Researcher: How does a nanobody grip a helical surface where small alanines and greasy leucines lie among charged side chains? The target is tubulin-specific chaperone A from Oomycota.

Target sequence: MAERQFKIKVGTLRRCVMHWFVVAISTAYTVVFRVKKDLEYYAKEHAAQQDKIAKMRADGKDEHDIRKQEEVLVETETMLPDCQSRLKEAATDVSNFIKAHRDEVESLEIFKEAQELLTAIPTPHQ

Starting nanobody: EVQLQASGGGFVQPGGSLRLSCAASGALSSRAAPGWFRQAPGKEREFVSAILDSGGTTHYYADSVKGRFTISRDNSKNTVYLQMNSLRAEDTATYYCAWGYYIGGTWIWVYWGQGTQVTVSS

Structure prediction before any mutation:
Amino acid sequence: MAERQFKIKVGTLRRCVMHWFVVAISTAYTVVFRVKKDLEYYAKEHAAQQDKIAKMRADGKDEHDIRKQEEVLVETETMLPDCQSRLKEAATDVSNFIKAHRDEVESLEIFKEAQELLTAIPTPHQ
Amino acid sequence: EVQLQASGGGFVQPGGSLRLSCAASGALSSRAAPGWFRQAPGKEREFVSAILDSGGTTHYYADSVKGRFTISRDNSKNTVYLQMNSLRAEDTATYYCAWGYYIGGTWIWVYWGQGTQVTVSS
Repeated sequence: MAERQFKIKVGTLRRCVMHWFVVAISTAYTVVFRVKKDLEYYAKEHAAQQDKIAKMRADGKDEHDIRKQEEVLVETETMLPDCQSRLKEAATDVSNFIKAHRDEVESLEIFKEAQELLTAIPTPHQ
Repeated sequence: EVQLQASGGGFVQPGGSLRLSCAASGALSSRAAPGWFRQAPGKEREFVSAILDSGGTTHYYADSVKGRFTISRDNSKNTVYLQMNSLRAEDTATYYCAWGYYIGGTWIWVYWGQGTQVTVSS
């Protein structure tokens, strides 16, 4: 009876610890994934906005209307460095978490996805 | 939907050459620019090269490949190439192509290929 109750308590503790690692790495992964998707979305919108402005000029549209569109473009450009910095910080946090806890997280299904996401964030060129 | 198809990998002896190709299909913005990355077993994916046409052509290379690798593109085919000369054992990796945007002094890589294996026998 005492051995059986001890095994039940040890199993409960282990499940709680593993659940914490699942939640922690999943939360960190989600932050990286979301910031990366936002950055990709705004980069594509920036390119589309440049094309829109180029067409407005070719069509001889009003300069005031063009200037308003250019103001939007500049705002996007000024926010992108901050987004990129946040992405690098979030990716570093995931990488450091994995290094510190590899034995606990390596067997999790999300581990491979996290590794792949980290390698899709290239850093050698500015 | 944009799809990238990389090819040209294979086995080669040290000192040999290979040429990689990557063709983009789908609605790719003319403002997107291509690059190459590689990932060796047990290592993180690293930048290799990129080519940017913005008021002129600029070629970017990682220090480890300068003078040995040459990036080029064919705009009529939406295709990027990587000519790899003087190959070394440390060049063994899966090579990935990507298309992205150079905005505010930084690269944002959006589309990725499946990779092609390059193996340099030592």

Modeller: It has to cover the nonpolar patches while accommodating the charges. Every structure here is predicted, and every binding verdict is computed from those structures, not measured. Numbering runs sequentially along each chain, without an antibody scheme.

Initially, the nanobody's CDR3 loop lies across the target's helices from Leu39 to Ala47 and around Leu80. Arg31 in CDR1 forms a salt bridge with target Asp51, and the framework meets the target's tail around Pro122.

Researcher: Take that design as the baseline, with all substitutions in the nanobody. Does Tyr101 to Arg improve predicted binding?

Modeller: No, it makes it far worse. The tyrosine rests on the target's Ala43, Lys44 and Ala47, whereas the arginine variant cannot be placed reliably. A positive charge probably suits neither the alanines' methyl groups nor the lysine.

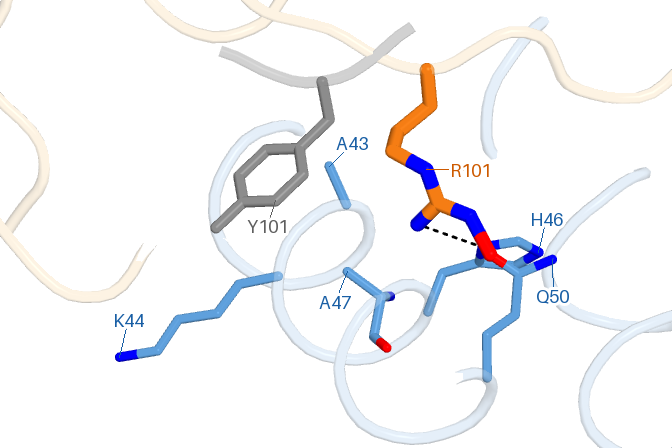
Tyr101 to Arg near target Ala43, Lys44 and Ala47, with the old side chain gray, the new one orange and target residues blue. The close-ups each come from a single predicted structure, whose polar contacts are dashed; a bond that most other predictions lack is treated as absent in the text.

Researcher: Is binding preserved, improved or reduced by Tyr101 to Phe?

Modeller: Improved, in the prediction, so this becomes the baseline. The ring keeps target Ala43 and Ala47 but leaves Lys44. The alanines may need only the ring, though the contacts don't explain why removing the hydroxyl helps.

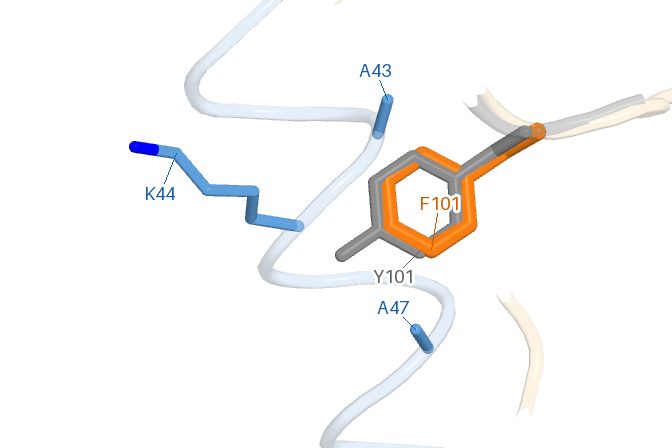
Tyr101 to Phe beside target Ala43, Lys44 and Ala47.

Researcher: Does Arg31 to Phe, together with Phe101 to Tyr, undermine what the baseline does well?

Modeller: No, it is predicted to build on it, and both are carried forward. Phe31 gives up the salt bridge and target Ala47, lying against Gln50 and Asp51. Tyr101 regains target Lys44. The nanobody's Ser29 gains a hydrogen bond to Asp51, while its Trp112 loses one to the target's Ala120 backbone.

Only position 31 now differs from the start, so Phe31 accounts for the gain over that design. Perhaps a ring on the helix, with serine serving the aspartate, outweighs an exposed salt bridge.

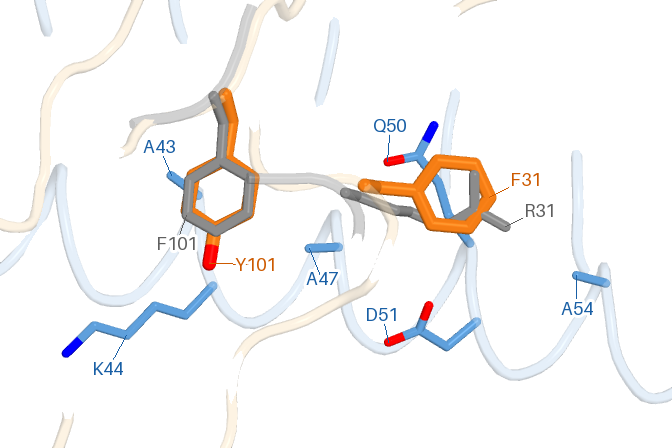
Arg31 to Phe and Phe101 to Tyr, with target Ala43, Lys44, Ala47, Gln50, Asp51 and Ala54.

Researcher: Characterise the effect of Ser30 to Asp.

Modeller: Neutral: predicted binding is about the same, and the baseline stands. A hydrogen bond to target Asp51 gives way to a like charge close by. That ought to cost something, and the contacts don't explain the tolerance.

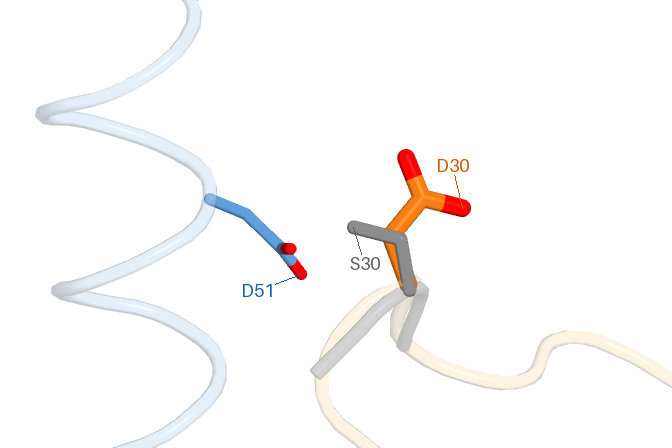
Ser30 to Asp next to target Asp51.

Researcher: After Tyr101 to Asp, does binding go down?

Modeller: Yes, it is predicted to fall sharply. The ring's contacts with target Ala43, Lys44 and Ala47 give way to an uncertain pose. Either charge has now fared badly here, suggesting that covering the alanines matters more than complementing the lysine.

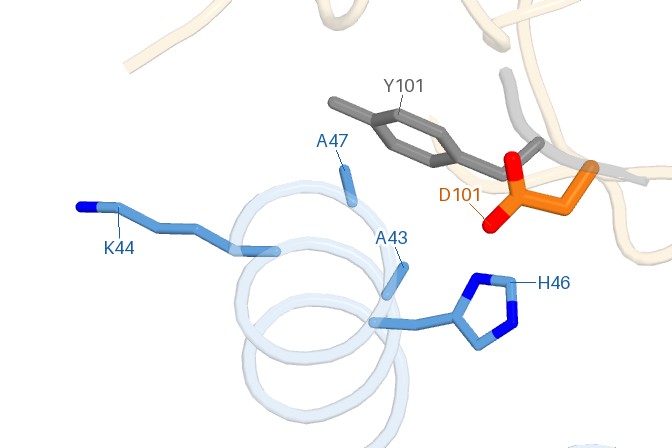
Tyr101 to Asp near target Ala43, Lys44 and Ala47.

Researcher: Will Phe31 to Asn with Tyr101 to Asp bind worse?

Modeller: Yes, far worse by prediction. The rings that covered target Gln50 and Asp51 and the alanine patch are gone, and no dependable arrangement emerges. Asp101 alone was already this damaging, so the round says little about Asn31.

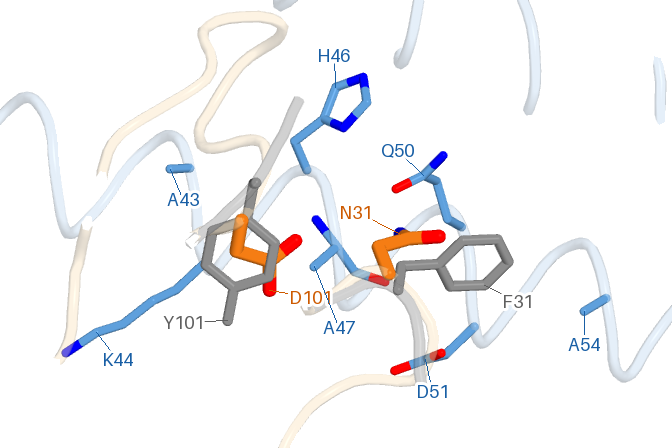
Phe31 to Asn and Tyr101 to Asp, laid onto the earlier pose near target Ala43, Ala47, Gln50 and Asp51.

Researcher: Does Ser29 to His improve binding?

Modeller: No, predicted binding becomes much worse. Serine donates a hydrogen bond to target Asp51, and with histidine the complex has no convincing pose. Histidine can donate too, so its bulk or geometry may be the obstacle.

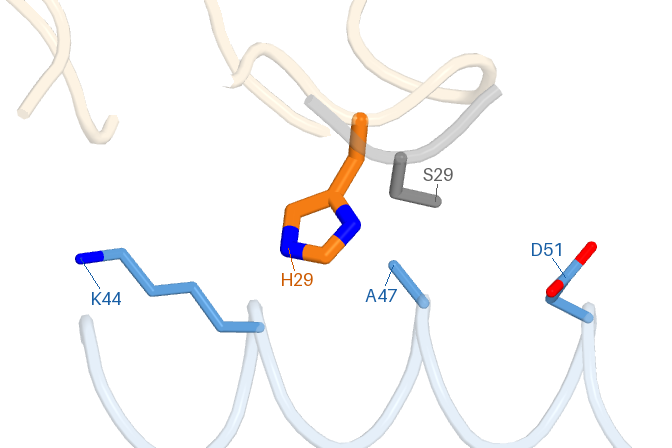
Ser29 to His near target Lys44, Ala47 and Asp51.

Researcher: Is binding preserved, improved or reduced by Ile103 to Val?

Modeller: Roughly preserved in the model, so Ile103 stays. Valine keeps target His46 and Leu80 but no longer reaches Ala43 or Glu77, while the nanobody's Thr106 picks up Gln84. The longer reach seems dispensable, or the new contact compensates.

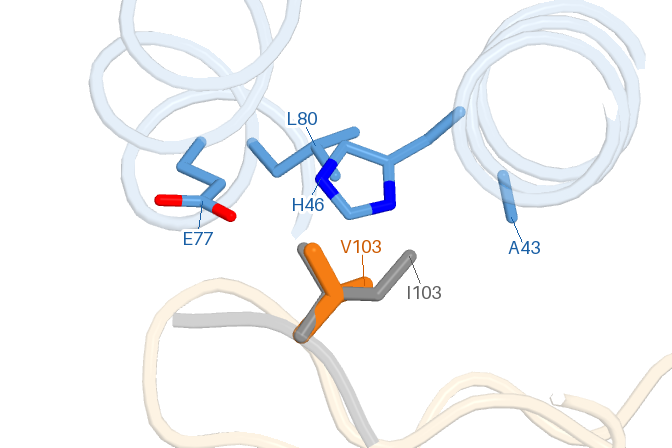
Ile103 to Val among target Ala43, His46, Glu77 and Leu80.

Researcher: Does Phe31 to Asp with Val110 to Ile undermine the baseline?

Modeller: Yes, severely, according to the prediction. Phe31 lay on target Gln50 and Asp51, and Val110 on Glu40, but the variant has no trustworthy placement. Repulsion from Asp51 or crowding at Glu40 could be responsible, and this round cannot separate them.

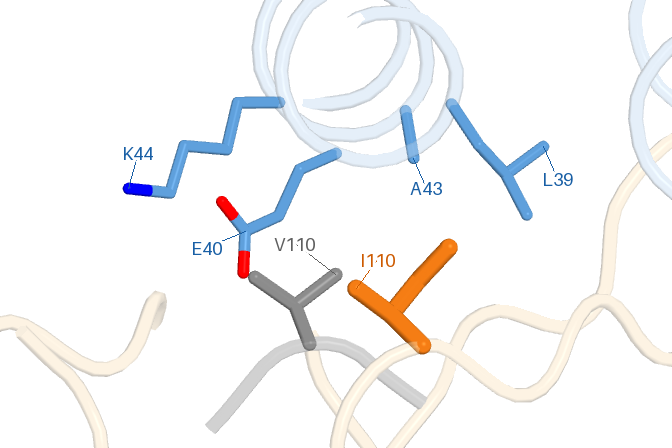
Val110 to Ile near target Leu39, Glu40, Ala43 and Lys44.

Researcher: Characterise the effect of Tyr111 to Met.

Modeller: Unfavourable: predicted binding suffers. This CDR3 tyrosine leans on target Lys44, whereas methionine makes no lasting contact. A flat ring probably supports the lysine's long side chain better than a flexible thioether does.

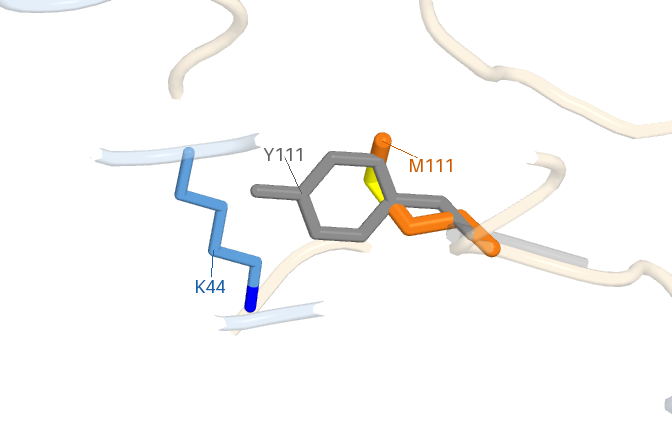
Tyr111 to Met beside target Lys44.

Researcher: Does binding drop after Tyr101 to Leu?

Modeller: Yes, the predicted drop is large. Where tyrosine covered target Ala43, Lys44 and Ala47, leucine yields no reliable pose. Being hydrophobic is evidently insufficient, and the patch seems to need a broad aromatic face.

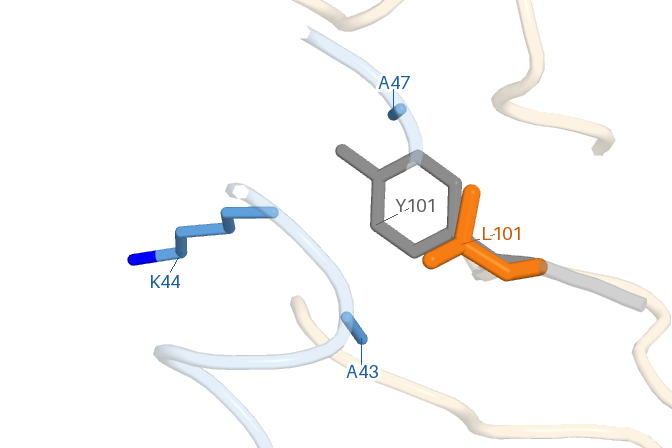
Tyr101 to Leu, laid onto the earlier pose beside target Ala43, Lys44 and Ala47.

Researcher: Will Phe31 to His with Tyr101 to Pro bind worse?

Modeller: Yes, it is expected to be far worse. His31 touches target Gln50 and hydrogen bonds to Asp51, but Pro101 has no stable contact, and the nanobody shifts. Its Ile108 gains target Pro81 and Gln84, and its Trp109 backbone bonds to Gln84. Meanwhile its Ser29, Phe37 and Ile103 lose Asp51, Pro122 and Ala43, respectively. Losing the ring at 101 is a plausible cause, but neither substitution is isolated.

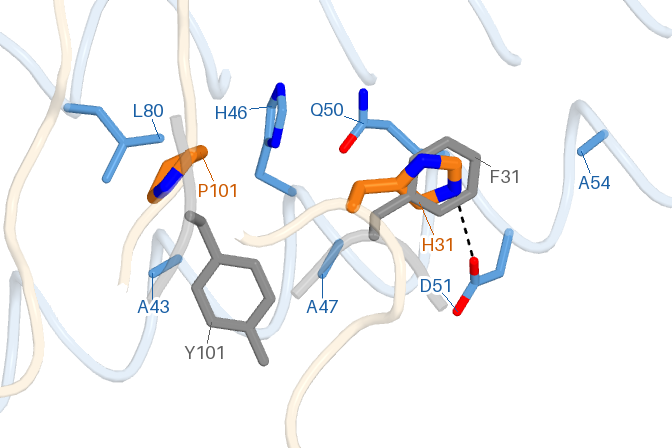
Phe31 to His and Tyr101 to Pro, with target Ala43, Ala47, Gln50, Asp51 and Leu80.

Researcher: Does Ile108 to Met with Tyr111 to Asp improve binding?

Modeller: No, it makes predicted binding worse. Met108 keeps target Leu39 but exchanges Ala43 and Leu80 for Gln84, to which the nanobody's Thr106 now hydrogen bonds. Asp111 only grazes target Lys44 despite their opposite charges. Either loss of packing could explain the decline.

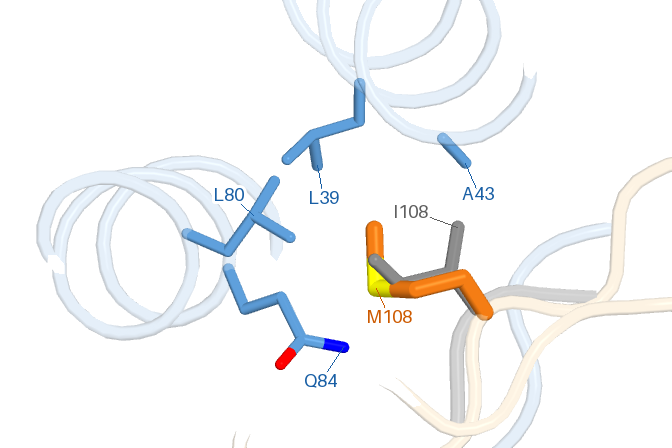
Ile108 to Met among target Leu39, Ala43, Leu80 and Gln84.

Researcher: Is binding preserved, improved or reduced by Phe31 to Asp alone?

Modeller: Greatly reduced, as modelled. The ring on target Gln50 and Asp51 is lost and the pose becomes uncertain, plausibly because two carboxylates face each other. This could account for the earlier double substitution's result, leaving Ile110 unjudged.

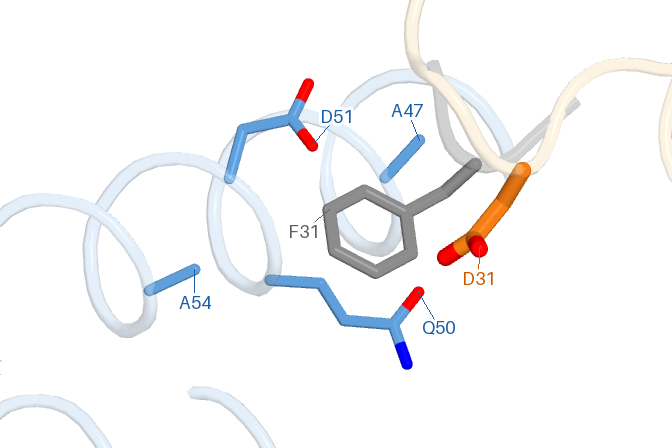
Phe31 to Asp near target Ala47, Gln50, Asp51 and Ala54.

Researcher: Does Ile103 to Pro undermine the baseline?

Modeller: No, it builds on it in the prediction and becomes the new baseline. Like valine, proline keeps target His46 and Leu80 and releases Ala43 and Glu77, and Thr106 meets Gln84. In addition, the nanobody's Trp107 now rests against target His125, and its Trp109 hydrogen bonds to that residue. Proline restricts the backbone, so it may hold CDR3 in a shape that reaches the tail.

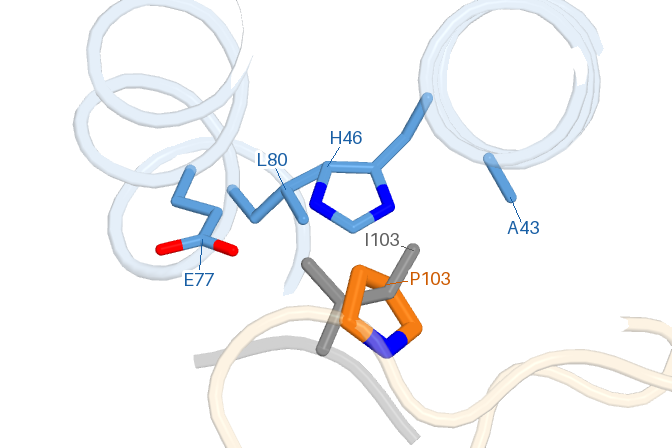
Ile103 to Pro among target Ala43, His46, Glu77 and Leu80.

Researcher: Characterise the effect of Phe31 to Leu.

Modeller: Strongly unfavourable: predicted binding suffers badly. Phenylalanine here spans target Gln50, Asp51 and Ala54, while leucine sits on Ala47 and Gln50. The nanobody's Ser29 and Ser30 lose their hydrogen bonds to Asp51, and its Trp107 leaves His125. The ring may help position its neighbours as well as cover the helix.

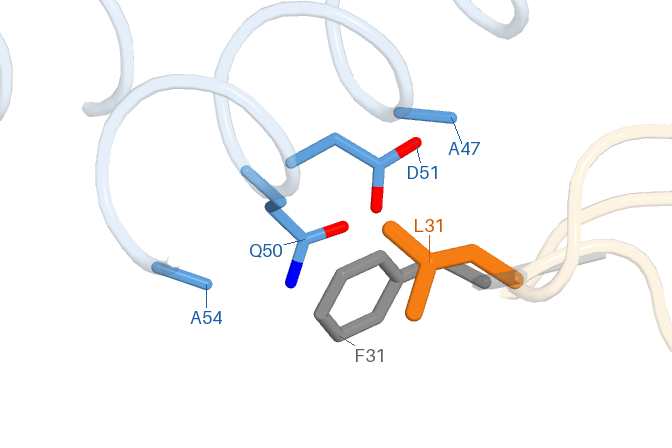
Phe31 to Leu beside target Ala47, Gln50, Asp51 and Ala54.

Researcher: Does binding go down with Val110 to His?

Modeller: Yes, steeply in the prediction. Valine sits against target Glu40, and the histidine variant finds no credible pose. A polar partner for glutamate sounds attractive, but the space may suit only something compact.

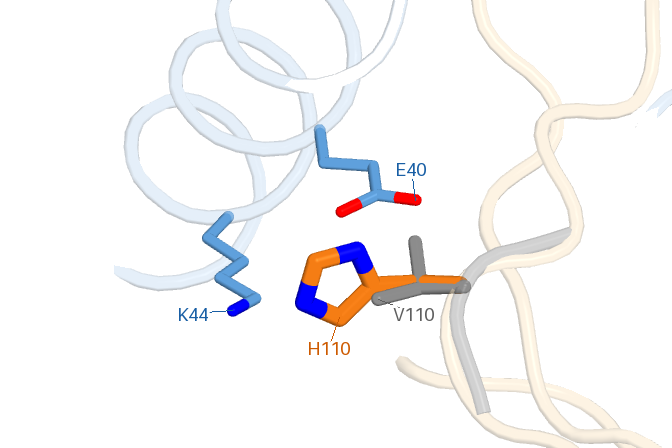
Val110 to His, laid onto the earlier pose near target Glu40 and Lys44.

Researcher: Will Ser29 to His with Trp109 to Gln bind worse?

Modeller: Yes, the computed result is far worse, with no reliable placement. Ser29 bonded to target Asp51, and Trp109 both covered and bonded to His125. His29 alone was very damaging on the previous baseline, so Gln109's share is unknown.

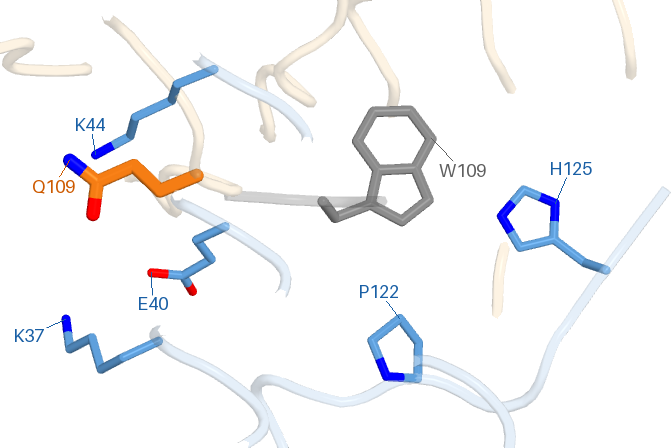
Trp109 to Gln, laid onto the earlier pose near target Glu40, Pro122 and His125.

Researcher: Which design is best overall?

Modeller: The one carrying Arg31 to Phe and Ile103 to Pro. It is predicted to bind far better than the start, although confidence in its interface is only moderate.

Its sequence: EVQLQASGGGFVQPGGSLRLSCAASGALSSFAAPGWFRQAPGKEREFVSAILDSGGTTHYYADSVKGRFTISRDNSKNTVYLQMNSLRAEDTATYYCAWGYYPGGTWIWVYWGQGTQVTVSS

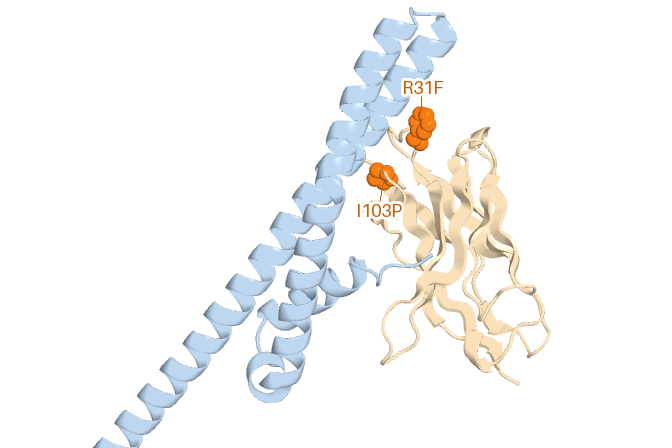
The whole final complex, with the target pale blue, the nanobody pale orange and side chains that differ from the start as orange spheres.

Researcher: What does this target want from a binder?

Modeller: The predictions favour aromatic rings along its helix: Phe31 over Gln50, Asp51 and Ala54, Tyr or Phe at 101 over Ala43 and Ala47, and Tyr111 against Lys44. They favour a small hydrogen bond donor at 29 for Asp51, compact Val110 at Glu40, and Pro103 by His46 and Leu80. Position 30 appears more forgiving.

Other nanobody contacts were not tested individually. Ile108 covers the target's Leu39, Ala43 and Leu80. On the target's tail, Trp107, Trp109 and framework Phe47 meet His125, Tyr102 and the Gly105 backbone bond to Gln126, and framework Phe37 and Trp112 meet Pro122.

The predictions argue against charge at 101, aspartate at 31, histidine at 29 or 110, and replacing the helix-facing rings with non-aromatic side chains, even hydrophobic ones.